# Designing a minibinder for a UspA domain-containing protein

The target was a UspA domain-containing protein from a Paracoccaceae bacterium.

Target sequence: MSGGITHILCGVDGSPAACIAAERAAGLAVALGARLSFVAVARSGTPDPALAGYMRDEGIGEEPVPLLPEGAESCLATALSRAADAGYTGAVRLVRTGKVALTLISVADEIGADTIAIGRHRHSGLRRTVVGSVAQEIADRTSLTILSCCC

Starting binder sequence: MEKFESDDLSLEWVLEKKDDGSKKYSAYIRILVKNPDDVEFELIHRNEFDSEEELIKFLKKIEDAFADEDKIKFEVEED

All structures and binding effects described here came from computation rather than measurement.

## The binder's fourth strand and loops

Round 1 introduced D7E into the starting binder, the initial template, and the predicted effect was negative. Binder Asp7 lay in a loop with no consistent target contact. Glutamate kept the charge and added only a methylene group, yet the variant could not be placed confidently on the target. The contacts did not explain this.

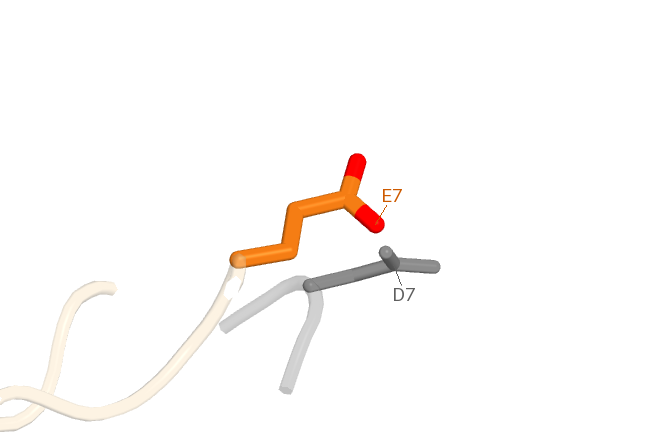
D7E is shown with the old side chain in gray and the new in orange; target residues, blue in close-ups, are too distant to appear here. The close-ups each come from a single predicted structure, whose polar contacts are dashed; the discussion ignores those that don't recur across predictions.

In round 2, I44Y+H45N+F58V had a strongly negative predicted effect. In the template's fourth strand, Ile44 paired backbone to backbone with target Ile146. Binder His45 hydrogen-bonded to target Thr145 and the Gly3 backbone while resting against Gly4, Ile5 and Thr145. From the binder's helix, Phe58 covered target Gly3, Ile5 and Leu32. No reliable complex emerged, possibly because the smaller side chains at 45 and 58 left this shared patch poorly filled.

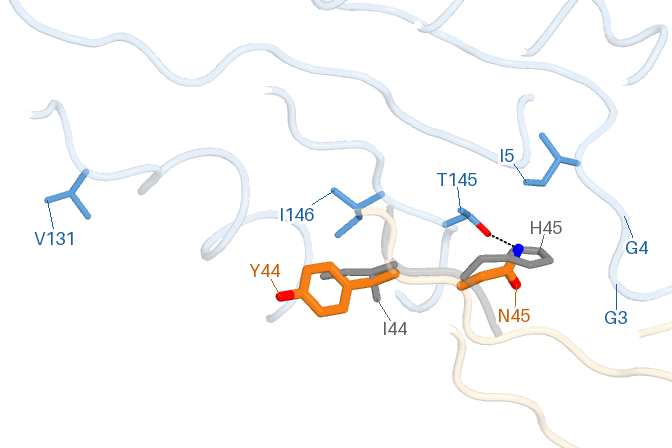
H45N and I44Y are shown with target Gly3, Gly4, Ile5, Thr145 and Ile146.

Round 3 tried F41Q+I44T+D68N, and the predicted effect was again strongly negative. Binder Phe41, on the strand, had lain against target Arg24 and Cys149, whereas loop residue Asp68 had no regular partner. The variant lacked a dependable binding geometry. Making both 41 and 44 more polar may have weakened packing along the strand, but their contributions could not be separated.

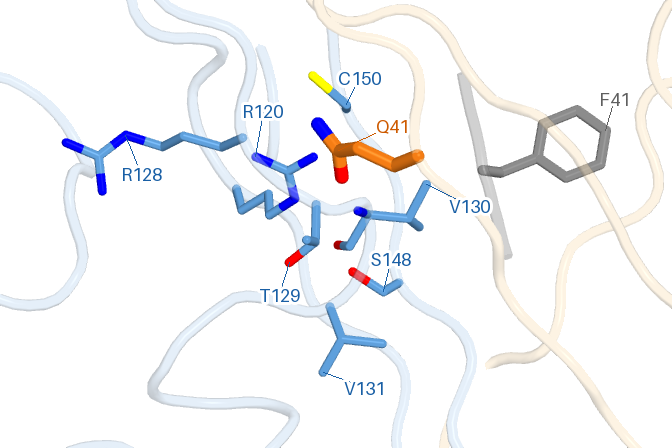
F41Q is overlaid on the template's pose, near target Arg120, Val130, Ser148 and Cys150.

For E42I+I44G, in round 4, the predicted effect was negative. Binder Glu42 and Ile44 had formed backbone hydrogen bonds with target Ser148 and Ile146, respectively. Such bonds need no particular side chain, but they do need an extended backbone. Flexible glycine may have loosened the strand, which would fit the variant's uncertain placement.

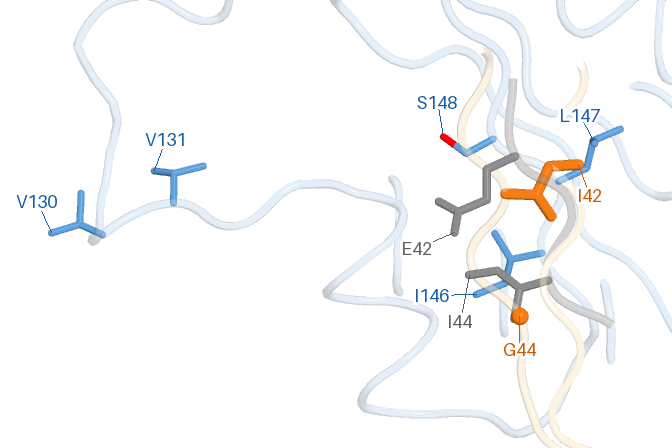
E42I and I44G appear beside target Val130, Val131, Ile146, Leu147 and Ser148.

Round 5 made the single substitution F49A, with a negative predicted effect. Binder Phe49, farther along the strand, had rested on target Gly3, and the alanine variant had no trustworthy pose. Because glycine exposes its backbone, a large side chain can approach it closely. Alanine may have been too small either to cover that surface or to support the surrounding binder residues.

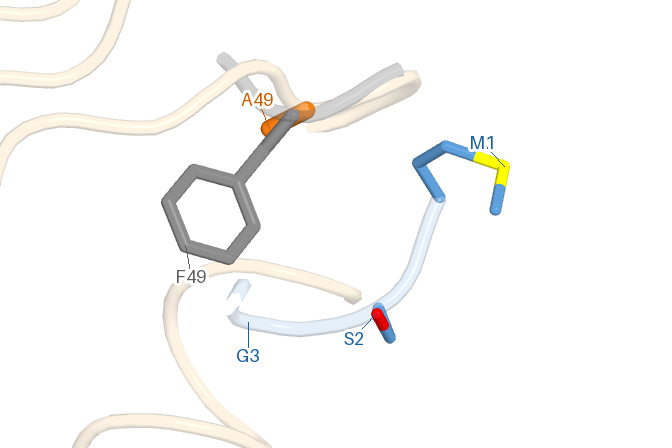
F49A is overlaid on the template's pose, beside target Met1, Ser2 and Gly3.

## The paired strands and the neighboring helix

The predicted effect of E40N+F49Y+K61R in round 6 was negative. The backbone of binder Glu40 had bonded to that of target Cys150, while binder Phe49 touched target Gly3 and helix residue Lys61 leaned on target Leu32. The substitutions removed a charge, added a ring hydroxyl and enlarged a basic group. Without a credible model of the complex, none could be singled out.

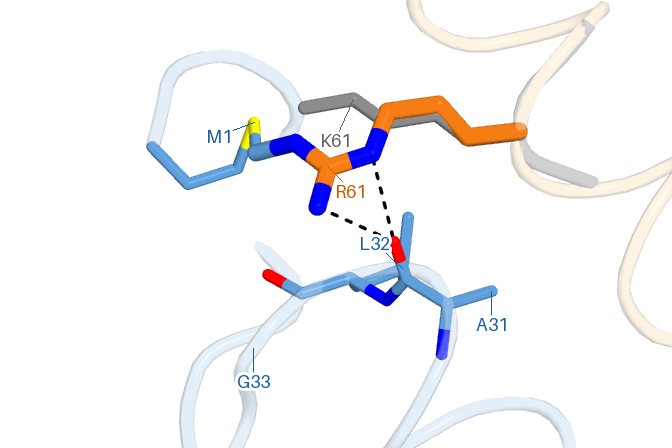
K61R is shown with target Met1, Ala31, Leu32 and Gly33.

Round 7 combined E40D+E42Q, and the predicted effect came out negative. Both binder glutamates had taken part in strand pairing, with target Cys150 and Ser148. Aspartate is shorter and generally less suited to strands, while glutamine keeps the length but loses the charge. Either change might have contributed to the lack of a well-defined pose.

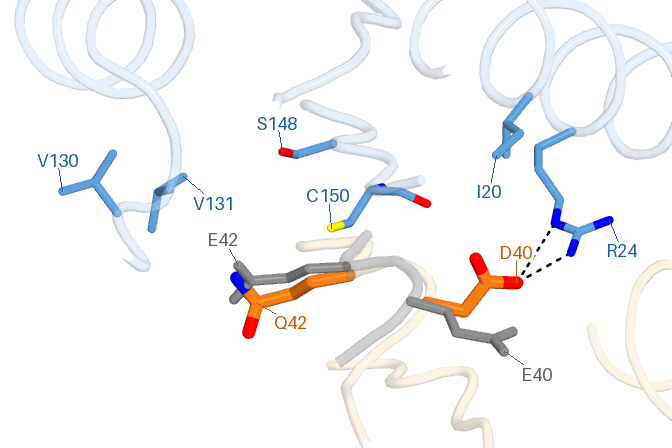
E40D and E42Q appear with target Ile20, Arg24, Ser148 and Cys150.

In round 8, D38G+I44E+D50E gave a negative predicted effect. Binder Asp38, at the start of the strand, had formed a salt bridge with target Arg122, which glycine could not reproduce. Position 44, opposite target Ile146, acquired a charge, and binder loop residue Asp50 had no lasting contact to lose. The variant's placement was too uncertain to show which change mattered.

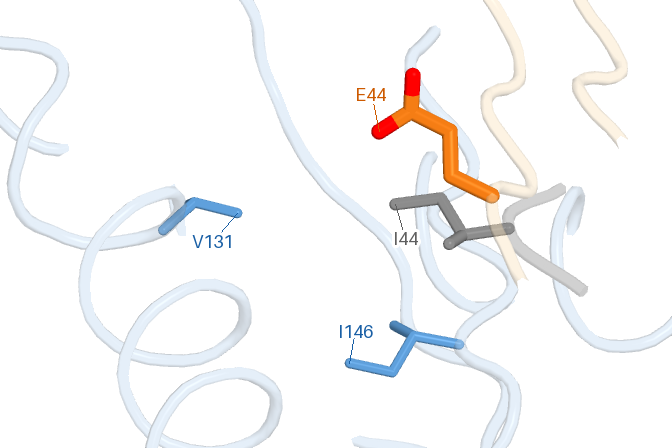
I44E is shown next to target Val131 and Ile146.

Round 9 paired D38G+F66I, also with a negative predicted effect. Besides removing the acidic group at 38, it replaced binder Phe66, a helix residue lying against target Arg24, Leu28 and Leu147. No convincing complex was obtained. Isoleucine is hydrophobic but shorter and branched, so it may have spanned this patch less well than the ring.

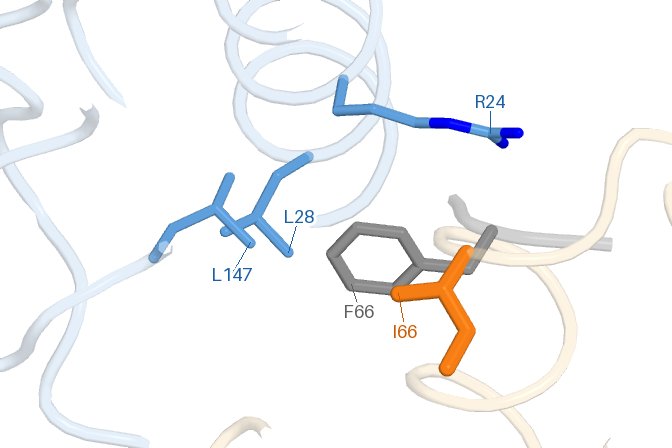
F66I is overlaid on the template's pose, with target Arg24, Leu28 and Leu147.

With D50A+F58H in round 10, the predicted effect was negative. Of the replaced binder residues, only Phe58 had consistently touched the target, at Gly3, Ile5 and Leu32. The more polar histidine ring plausibly suited that nonpolar surface less well, although the pose was unresolved and an influence of the loop substitution could not be excluded.

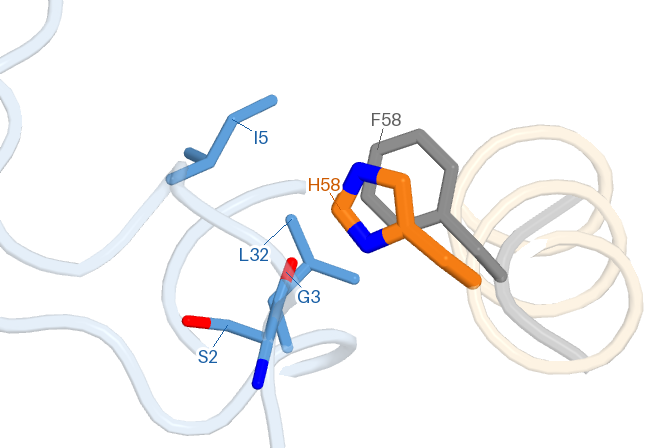
F58H appears among target Ser2, Gly3, Ile5 and Leu32.

## The target's N-terminus and the surface around Arg24

Round 11 made the single substitution F49L, with a positive predicted effect. Unlike phenylalanine, binder Leu49 made no persistent contact with Gly3 or any other target residue. Elsewhere, target Arg120 gained a salt bridge with binder Asp38 and a backbone hydrogen bond from Val39, and binder Phe41 reached target Leu147. Binder Phe58 and Phe66 lost contact with target Leu32 and Leu147, respectively. Leucine may have allowed the interface to settle differently while retaining bulk that alanine lacked. This variant became the template.

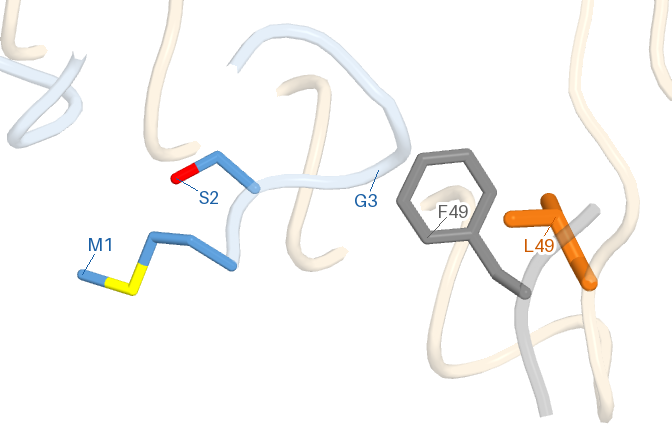
F49L is shown beside target Met1, Ser2 and Gly3.

Round 12 applied K61A+F66R, and the predicted effect was strongly negative. In the template's helix, Lys61 lay against target Leu32 and Phe66 against target Leu28. Alanine removed most of lysine's hydrocarbon chain, and arginine put a positive charge in place of a nonpolar ring. Poorer coverage of these leucines may explain why no reliable pose was found.

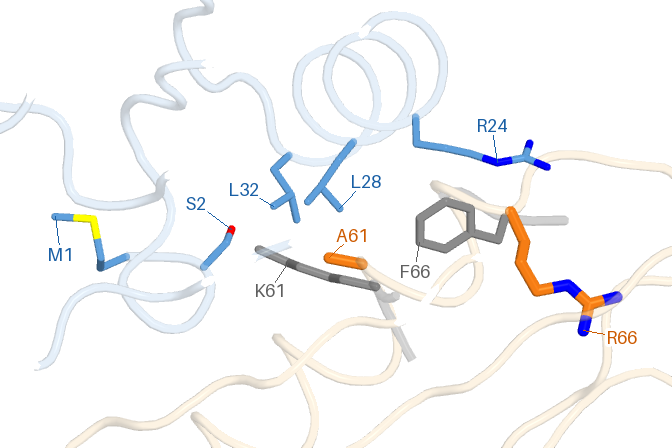
K61A and F66R appear with target Met1, Arg24, Leu28 and Leu32.

In round 13, the predicted effect of E42W+E69G was negative. The binder adopted a different pose, in which Trp42 pressed against target Arg24, Leu147, Ser148 and Cys149 but lacked the backbone hydrogen bond from Glu42 to Ser148. The salt bridge between binder loop residue Glu69 and target Arg24 also disappeared. The new packing apparently did not compensate for what was lost.

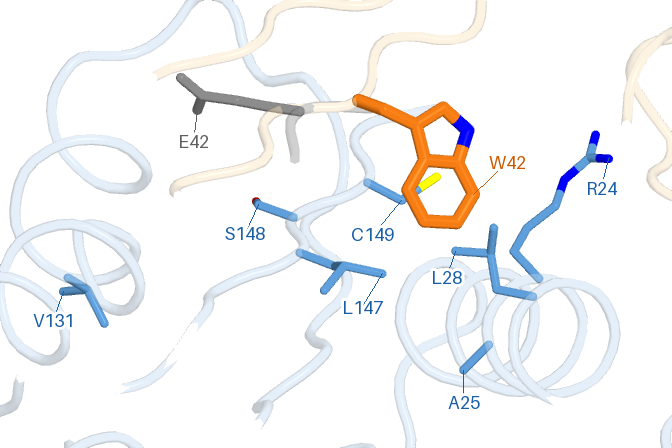
E42W is shown with target Arg24, Leu28, Leu147, Ser148 and Cys149.

For F41A+E54D, in round 14, the predicted effect was positive. Binder Phe41 had touched target Arg24, Leu147 and Cys149, whereas Ala41 retained only Cys149. Helix position 54 had no stable target contact before or after. The backbone hydrogen bond of binder Val39 moved from target Arg120 to Arg122, and binder Leu43 gained packing against target Thr145. The salt bridges from binder Asp38 to target Arg120 and from binder Glu69 to target Arg24 were lost. A smaller residue at 41 may have let the strand seat better, although it was not tested alone. Both substitutions passed into the template.

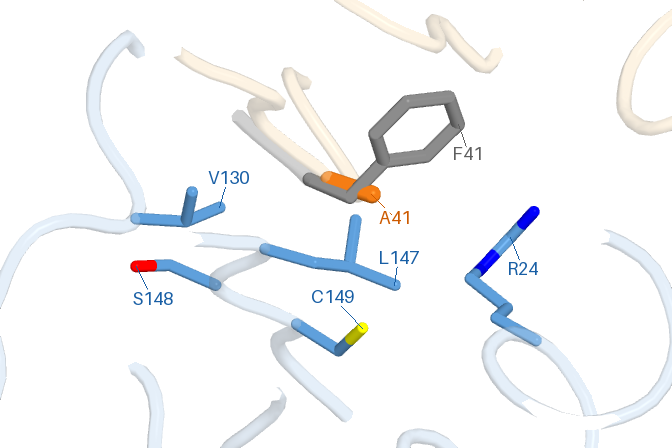
F41A appears beside target Arg24, Val130, Leu147, Ser148 and Cys149.

## The positions facing target Ile146 and Leu32

Round 15 tried D38G+I44E+K61L, and the predicted effect was negative. Glycine removed the marginal contacts of binder Asp38 with target Arg122 and Arg127. Binder Glu44 kept the backbone bond to target Ile146, and Leu61 touched target Met1 and Leu32 just as lysine had. Binder Phe66 gained contact with target Arg24, while Val39 lost its hydrogen bond to target Arg122. That loss may have mattered, but it could not be traced to one substitution.

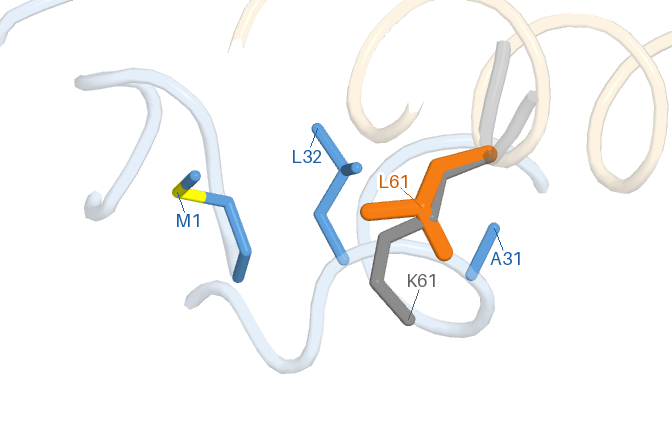
K61L is shown with target Met1, Ala31 and Leu32.

Round 16 tried D38G+I44N+L49F, which had a positive predicted effect. Binder Gly38 again had no regular partner, Asn44 preserved the backbone bond to target Ile146, and the restored Phe49 covered target Gly3. Binder Glu40 gained packing against target Ile20, and Phe66 gained both packing and a backbone hydrogen bond with target Arg24. Since leucine had been favored at 49 in round 11, either that preference depended on the surrounding sequence or the other substitutions outweighed its reversal. All three entered the template.

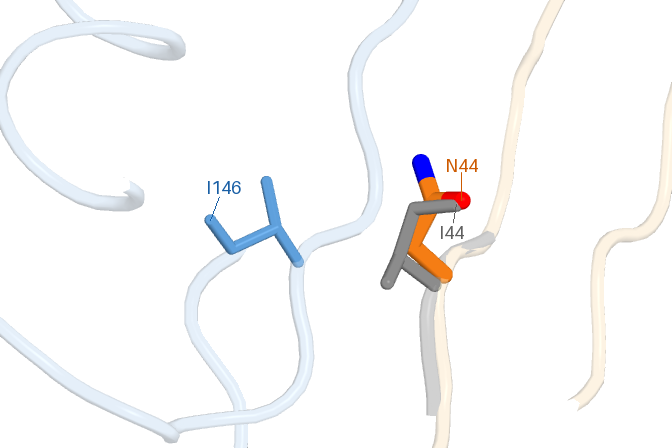
I44N is shown next to target Ile146.

In round 17, K57E+I62S produced a strongly negative predicted effect. Both positions lay in the binder's helix, where Lys57 had no sustained target contact and Ile62 rested on target Leu32. The variant could not be positioned with confidence. Small, polar serine may have removed hydrophobic support, though the charge reversal at 57 could also have disturbed the binder.

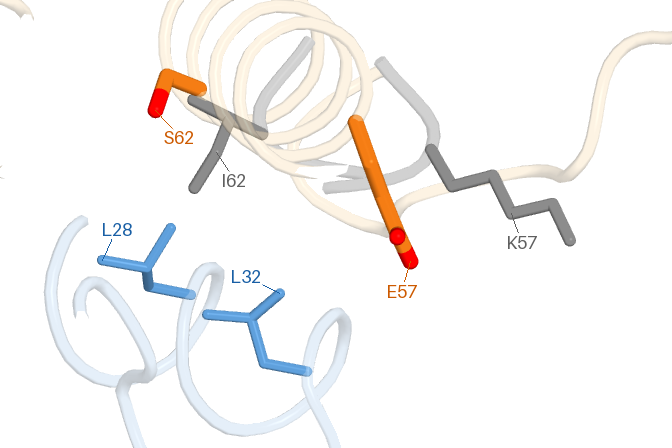
I62S and K57E appear with target Leu28 and Leu32.

## The interface as a whole

The best design was the template from round 16, carrying D38G+F41A+I44N+E54D, with position 49 back at phenylalanine. Relative to the start, the predicted effect was strongly positive, and the interface was modelled with confidence.

Final binder sequence: MEKFESDDLSLEWVLEKKDDGSKKYSAYIRILVKNPDGVEAELNHRNEFDSEEDLIKFLKKIEDAFADEDKIKFEVEED

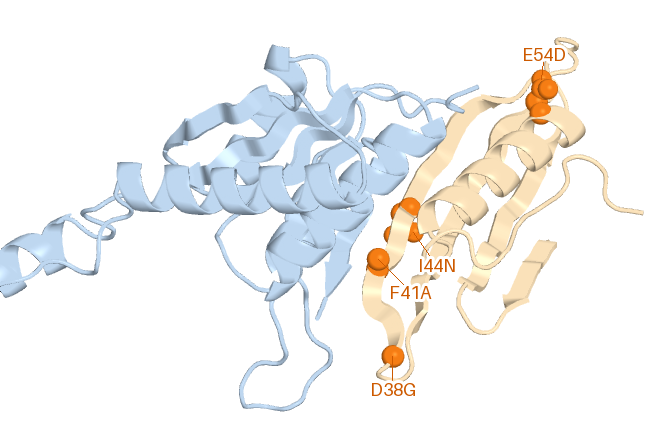
The final complex is shown with the target in pale blue, the binder in pale orange and side chains that differ from the start as orange spheres.

The predictions favored a binder strand paired with the target's C-terminal strand, through backbone hydrogen bonds from binder positions 40, 42 and 44 to target Cys150, Ser148 and Ile146. Glutamate remained at 40 and 42, with Glu40 also touching target Ile20 and forming a salt bridge with Arg24. Between these anchors, small Ala41 met target Cys149 and hydrophobic Leu43 met target Thr145 and Leu147. Position 44 accommodated isoleucine or asparagine, and the best design did without an acid at 38.

Beside the strand, the favored design used polar His45 and Asn47 to hydrogen-bond to the target's Gly3 backbone, with His45 also bonding to target Thr145. Position 49 suited a large hydrophobic residue, leucine or phenylalanine. The binder's helix supplied nonpolar cover: aromatic Phe58 over the target's N-terminal loop and Leu32, the hydrocarbon portions of Lys61 and Ile62 against target Leu32, Ala65 against target Leu28, and aromatic Phe66 across target Arg24 and Leu28.

The predictions disfavored alanine at binder position 49. They also disfavored variants with glycine or glutamate at 44, tryptophan at 42, or smaller or more polar residues at 58, 62 and 66, although each of these was tested only alongside other substitutions.